User: The target is thioredoxin from a flowering plant (Mesangiospermae), and the binder is a 93-residue minibinder.

Target sequence: MGANFSMVESESGPSRVVIDFSATWCGPCQFIEPTFKELSSKYTNVDFVKIDVDELEAVAQEFAVEAMPTFIFVKKGKVVDKVVGARKDELQTKIEKHRT

Starting binder: ELEKKLEENFPDSEFQYDKSNNYYQLTLYKNPDDKLYAFFIEIGEDENDDSIVWILISYKKKGKFSKFEEKENISPEEVIKIIKEAYEEFLKQ

All structures and binding effects here are computed estimates that only experiments could confirm.

What does E42I, in the binder's third strand, do in the first trial?

Reply: It is predicted to diminish binding. Isoleucine replaces an acidic side chain with a hydrophobic one, but neither version docks reliably, so no contact explains the result.

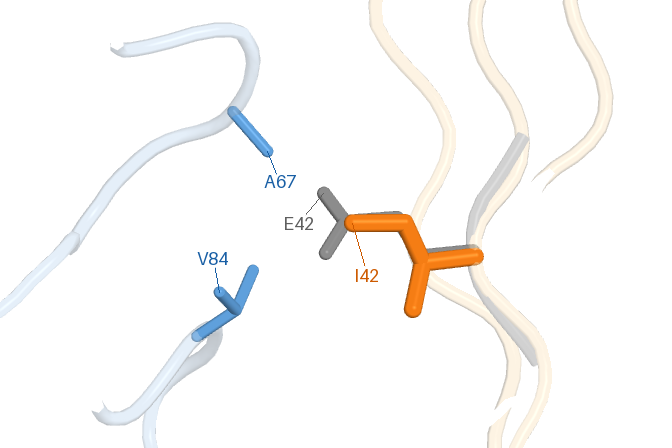
E42I near target Ala67 and Val84, with the old binder overlaid on the new pose; in close-ups the old side chain is gray, the new one orange and target residues blue. Each close-up shows one of several predicted models, with close polar atoms joined by dashes; the discussion ignores those that don't recur across predictions.

User: What about E70R, in the fifth strand?

Reply: Predicted affinity falls. The charge is reversed, and the binder's placement stays uncertain.

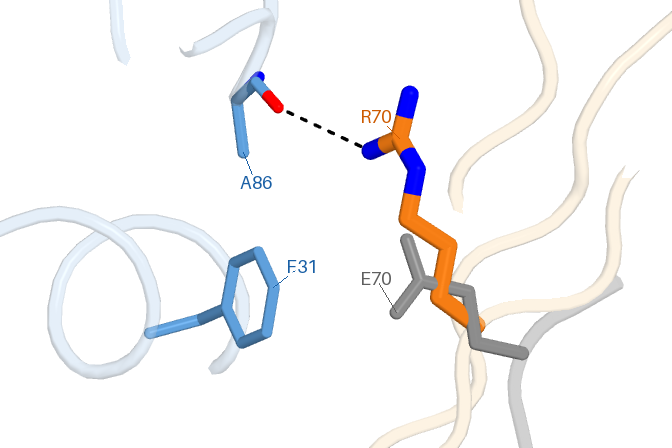
E70R near target Phe31 and Ala86, with the old binder overlaid on the new pose.

User: How does Y23F/Q25E/E42Y/F65Y fare?

Reply: Predicted binding is reduced. These replacements span three strands, and without a dependable pose none can be singled out.

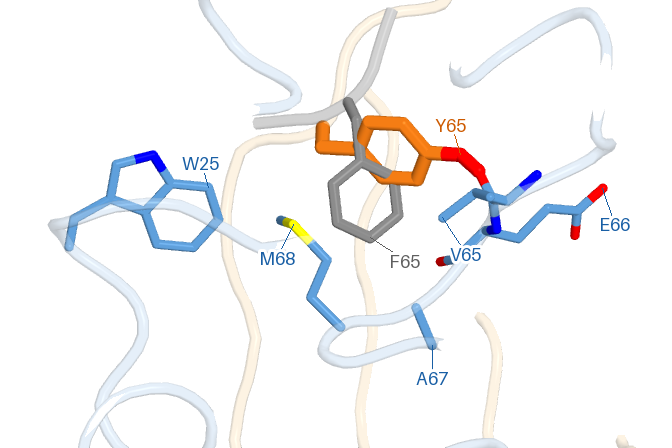
F65Y with target Trp25 and Val65 through Met68.

User: And D18N/N21Q?

Reply: The pair is predicted to be damaging. It removes a charge from the first strand and lengthens an amide in the following loop, with the docking still unresolved.

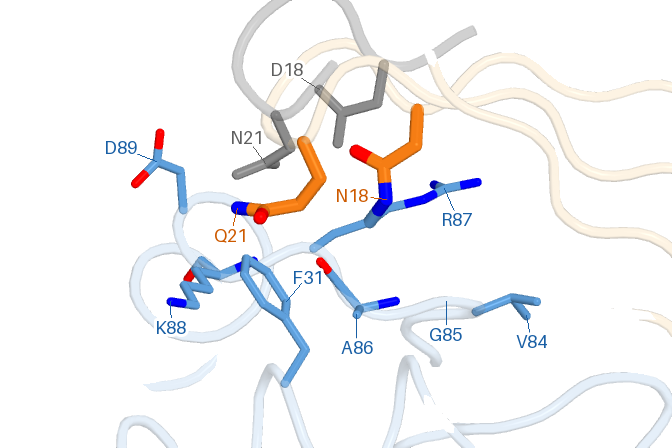
D18N and N21Q with target Phe31 and Val84 through Asp89.

User: What happens with S20T/E42Y/L56M/K64E?

Reply: Predicted affinity drops. The changes touch a loop and three strands, but again there is no trustworthy interface to interpret.

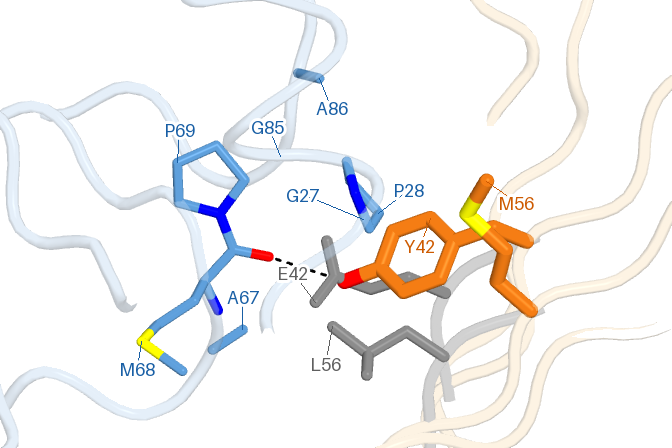
E42Y and L56M with target Gly27, Pro28, Ala67 through Pro69, Gly85 and Ala86.

User: What does W54V do in the fourth strand?

Reply: It is predicted to diminish binding. A large ring becomes a short, branched side chain, and the binder remains without a settled position.

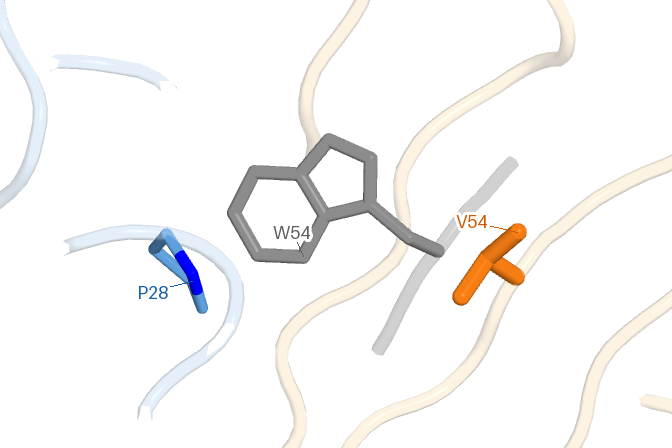
W54V with target Pro28.

User: And F40R, in the third strand?

Reply: Predicted binding is reduced. Trading an aromatic ring for a positive charge brings no reliable pose either, so the parent sequence is still the starting binder.

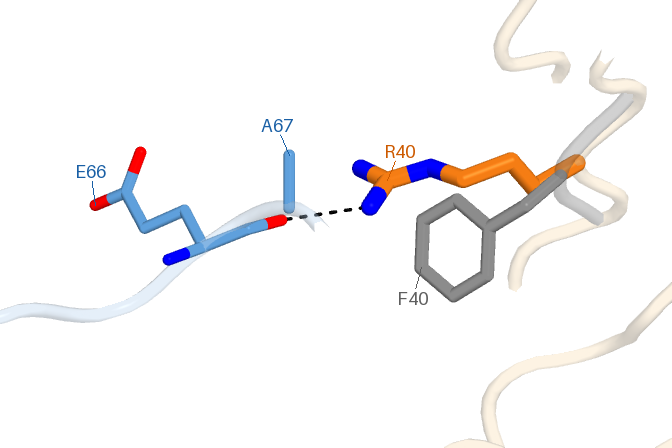
F40R near target Glu66 and Ala67, with the old binder overlaid on the new pose.

User: What about G44I, in the same strand?

Reply: This replacement is predicted to boost binding. A credible pose appears, with the binder's Ile44 resting against Phe31 in a target helix. Glycine has no side chain to offer that ring, so isoleucine plausibly supplies a hydrophobic anchor. It also suits a strand better than glycine does. G44I enters the parent sequence.

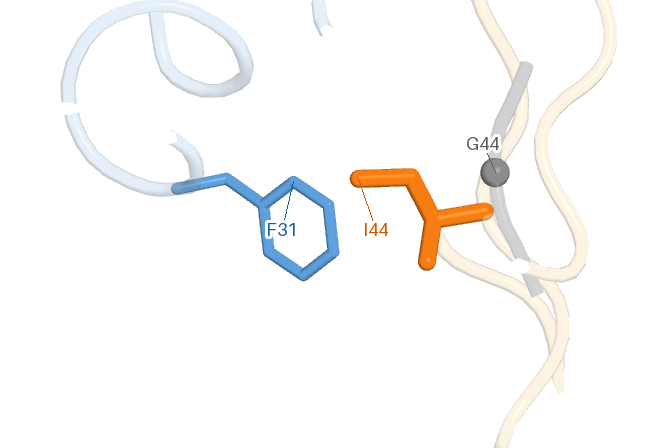
G44I with target Phe31.

User: How does E70F compare with that parent sequence?

Reply: Predicted affinity rises. The binder's Glu70 only grazes target Trp25 and Gly27, and Phe70 makes no consistent contact here, so any explanation is indirect. Elsewhere, binder Tyr23 meets target Phe31, and binder Gln25 hydrogen-bonds to the backbone of target Val84 and lies against Arg87. Some contacts with target Trp25, Glu66 and Ala67 disappear. Removing a charge beside a nonpolar patch may let the binder seat differently. E70F is kept.

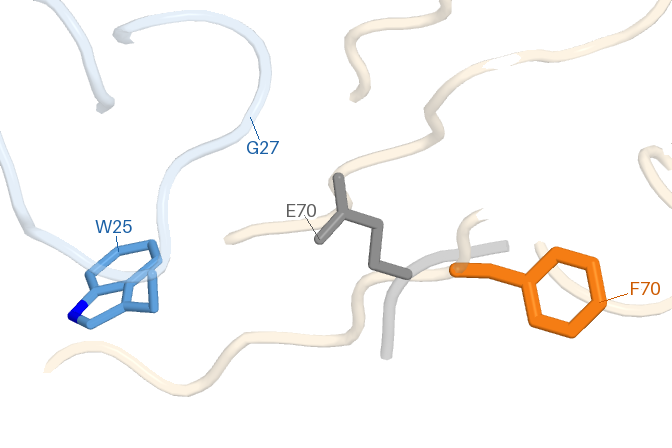
E70F with target Trp25 and Gly27.

User: What does W54M do?

Reply: Predicted binding is improved. The binder's Trp54 touches target Gly27 and Pro28, while Met54 retains only Gly27. Binder Glu42, Leu56 and Ser58 gain contacts with target Gly85, Met68 and Ala67, respectively, although others go, including a hydrogen bond from binder Lys60 to the backbone of target Val65. A slimmer side chain that still has reach may help the neighboring residues settle. W54M carries forward.

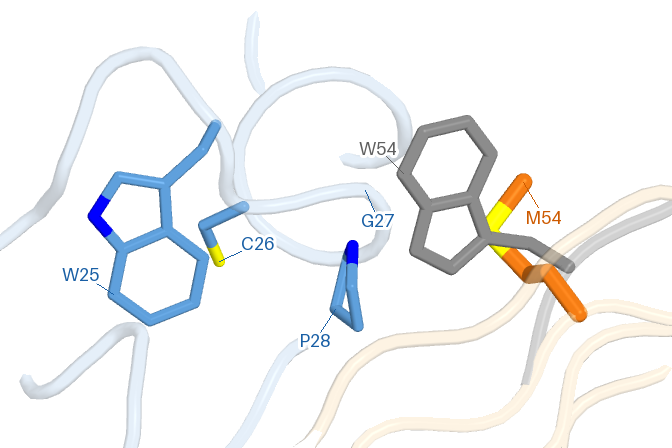
W54M with target Trp25 through Pro28.

User: And Y23M/Q25D/E42S/F68V?

Reply: Predicted affinity falls sharply, and the binder no longer docks convincingly. In the parent sequence, Tyr23 and Glu42 hydrogen-bond to the backbone of target Ala86, and Gln25 to that of Val84. Binder Phe68 covers target Trp25, Ala67 and Met68. All four side chains shrink, probably stripping away several supports at once, but their shares cannot be separated.

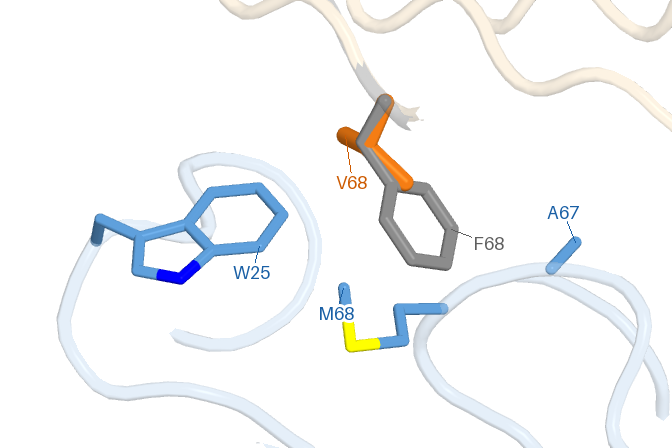
F68V with target Trp25, Ala67 and Met68, the variant overlaid on the earlier pose.

User: What about N21D, in the binder's loop?

Reply: It is predicted to diminish binding. The binder's Asn21 touches only target Lys88. In a shifted pose, Asp21 lies along Arg87, Lys88 and Asp89 and hydrogen-bonds to the backbone of Lys88, Asp89 and Glu90, while binder Asp18 gains a salt bridge to Arg87. However, Asp21 sits close to the like charge of target Asp89, and hydrogen bonds from binder Gln16 to Arg87 and Tyr23 to Ala86 vanish. Those costs may outweigh the gains.

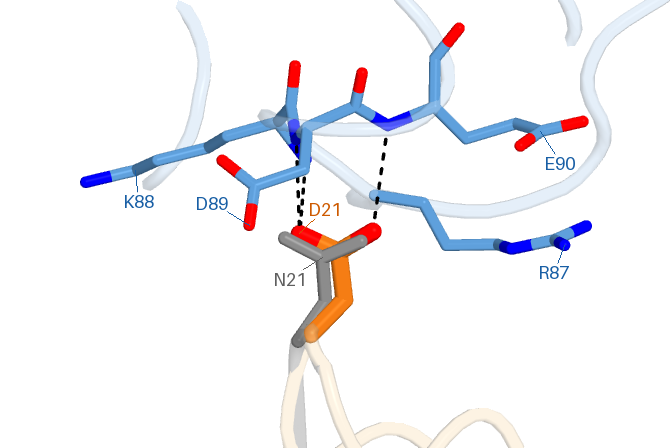
N21D with target Arg87 through Glu90, the old binder overlaid on the new pose.

User: How does N21D/V53I/L56Q/K60R fare?

Reply: This combination is predicted to be advantageous. The pose shifts, and binder Asp21 makes the same contacts as in the previous trial. Binder Ile53 brushes target Phe31, where valine had no stable partner. Binder Leu56 touches target Trp25, Pro28 and Met68, whereas Gln56 exchanges Met68 for Cys26 and adds a hydrogen bond to the Gly27 backbone. Binder Arg60 bonds to the backbone of target Val65, giving up lysine's salt bridge to Glu66.

Since N21D alone lowers predicted affinity, the gain seems to need at least one of its companions, though which is unclear. All four join the parent sequence.

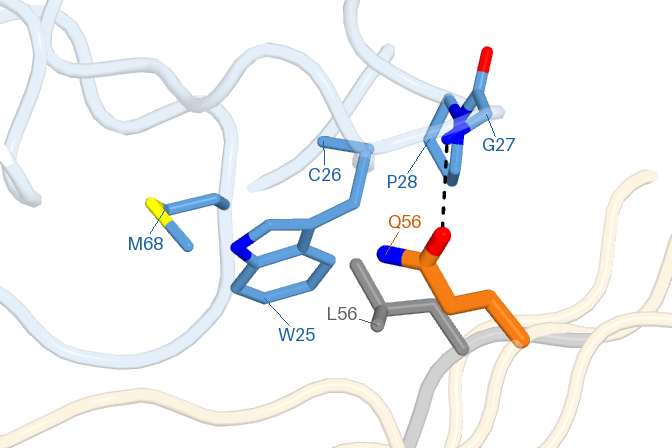
L56Q with target Trp25 through Pro28 and Met68.

User: What happens with F40L/K67P?

Reply: Predicted affinity rises. The binder's Phe40 lies against target Glu66 and Ala67, while the smaller Leu40 just skims Glu66. Binder position 67, in the fifth strand, touches target Trp25 as either lysine or proline. Binder Arg60 gains a hydrogen bond to the Glu66 backbone, Phe65 reaches Ala67 and Tyr23 reaches Ala86, and binder Asp18 is no longer close to the like-charged target Glu90. The benefit may come from this readjustment, and neither replacement can be credited alone. Both are kept.

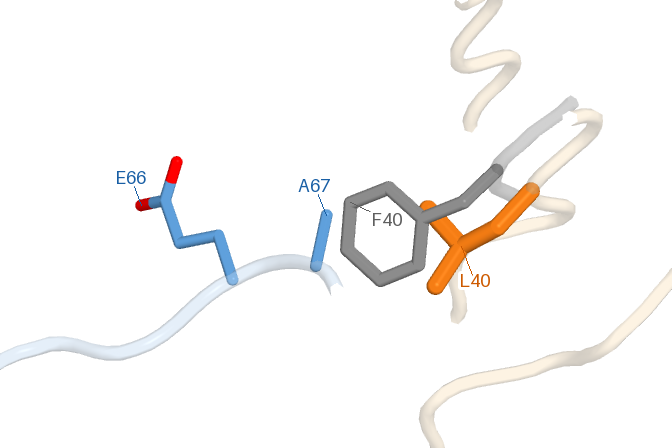
F40L with target Glu66 and Ala67.

User: And Y23F/I53M/F65M/S66A?

Reply: Predicted binding is essentially unchanged. Binder Phe23 keeps target Gly85 and Arg87 but loses Ala86, and Met53 meets target Phe31 more fully than isoleucine does. Binder Met65 fills the same site as phenylalanine, among target Trp25, Val53 and Val65 through Met68. Binder position 66 still only brushes Trp25. Largely preserved nonpolar contacts may explain the tolerance, although opposing effects could cancel. The parent sequence stays as it is.

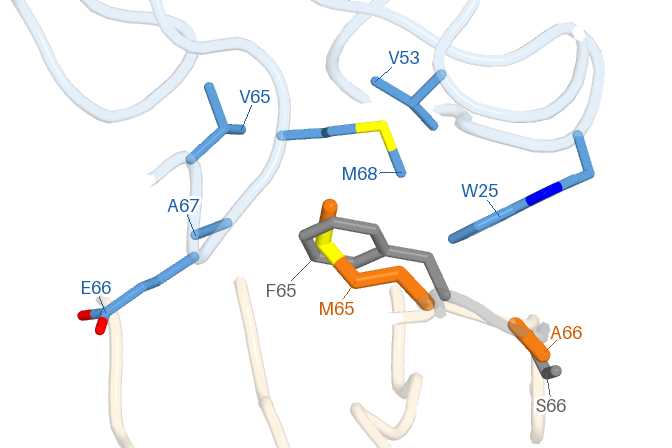
F65M and S66A with target Trp25, Val53 and Val65 through Met68.

User: What does Q56F do?

Reply: It is predicted to be damaging. Binder Phe56 keeps target Trp25 and Pro28 and adds Cys26, but glutamine's hydrogen bond to the Gly27 backbone is gone. Binder Met54 also loses target Gly27 and Pro28, and Ser58 loses Trp25. The ring seems to sacrifice a polar contact while crowding its neighbors away.

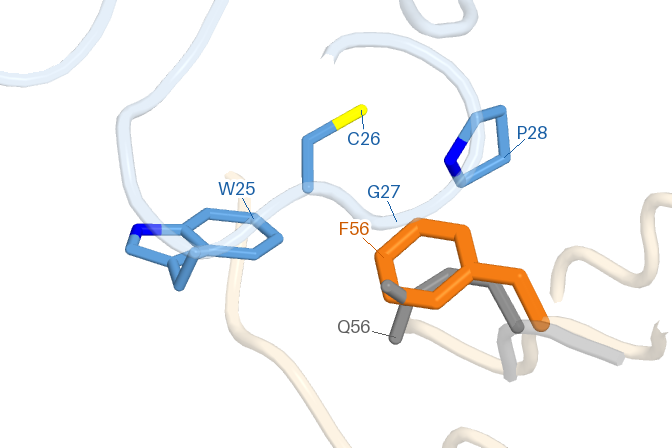
Q56F with target Trp25 through Pro28.

User: What about Y23M by itself?

Reply: Predicted binding is greatly reduced. The binder's Tyr23, in the second strand, spans target Gly85, Ala86 and Arg87, while Met23 misses Arg87. Binder Asp21 loses its packing against target Lys88, and Met54 parts from Gly27 and Pro28. New hydrogen bonds from binder Gln16 and Gln25 to Arg87 do not compensate. Since phenylalanine is tolerated in the earlier combination, a flat ring probably matters more here than the hydroxyl.

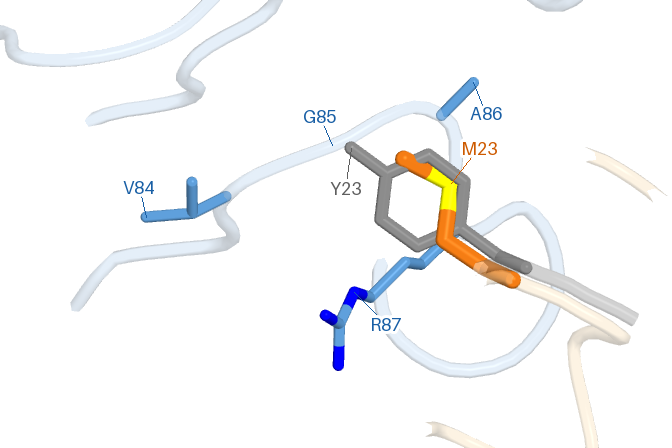
Y23M with target Val84 through Arg87.

User: And D21N, restoring the original residue?

Reply: Predicted affinity falls. Binder Asn21 keeps the hydrogen bonds to the backbone of target Lys88 and Asp89 but loses the one to Glu90, along with close packing against Lys88 and Asp89. Binder Met54 again slips off target Gly27 and Pro28. Aspartate suits the exposed backbone NH groups at the start of a helix, which may outweigh repulsion from Asp89 here. Its value appears to depend on the rest of the binder, as the earlier parent sequence favors asparagine.

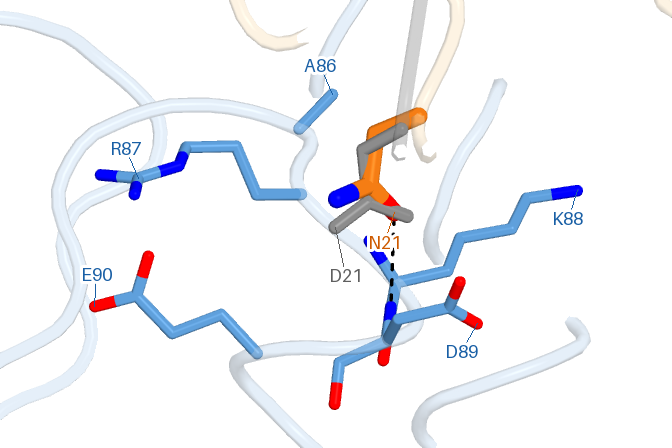
D21N with target Ala86 through Glu90.

User: How does P67W fare?

Reply: It is predicted to diminish binding. Proline and tryptophan at this binder position both touch target Trp25, and the contacts do not account for the difference.

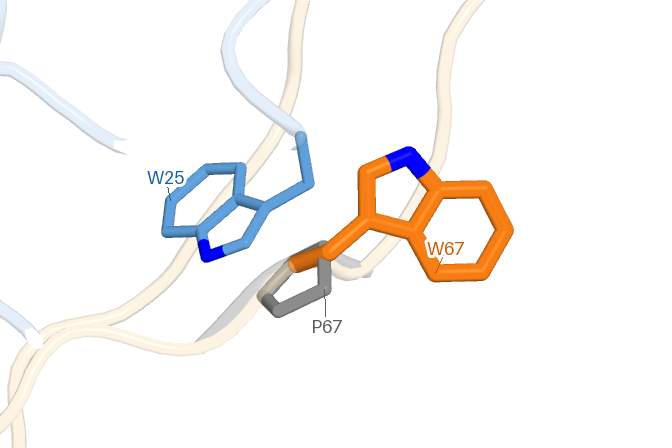
P67W with target Trp25.

User: Which design is best overall?

Reply: The best carries N21D/F40L/G44I/V53I/W54M/L56Q/K60R/K67P/E70F. Its predicted binding is far better than that of the starting binder, and its interface is modelled with confidence.

Final sequence: ELEKKLEENFPDSEFQYDKSDNYYQLTLYKNPDDKLYAFLIEIIEDENDDSIIMIQISYRKKGKFSPFEFKENISPEEVIKIIKEAYEEFLKQ

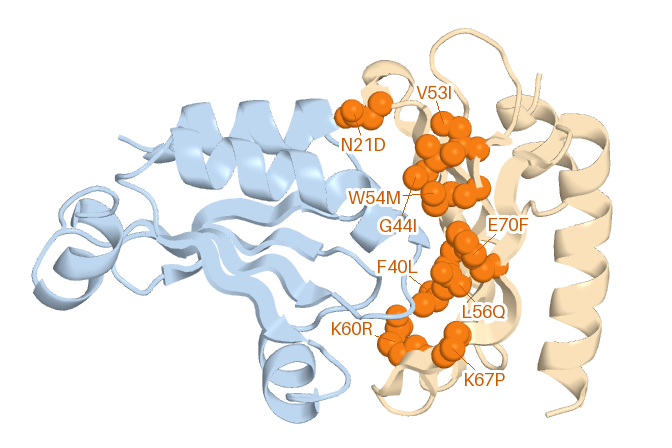
The final complex, with the target pale blue, the binder pale orange and side chains that differ from the start as orange spheres.

User: What does this target want from a binder?

Reply: The predictions favor nonpolar cover over the target's Trp25, Gly27, Pro28 and Phe31, supported by hydrogen bonds to its backbone. On the binder, that means hydrophobic Ile44 against Pro28 and Phe31, flexible Met54 beside it, and uncharged Phe70, which touches Gly27 in the final model. Position 56 is better served by glutamine, bonding to Gly27, than by an aromatic ring.

Binder position 65 fills the site between target Trp25 and Val65 through Met68 with phenylalanine, or possibly methionine. Nearby, binder Arg60 bonds to the Glu66 backbone, and Pro67 rests against Trp25.

At the other edge, the predictions favor an aromatic ring at binder position 23, lying over target Gly85 through Arg87. Binder Asp18 pairs with Arg87, and Asp21 caps the helix beginning at Lys88, though it helps only alongside other replacements.

They argue against methionine at binder position 23, bulky rings at 54, 56 or 67, and shrinking positions 23, 25, 42 and 68 together.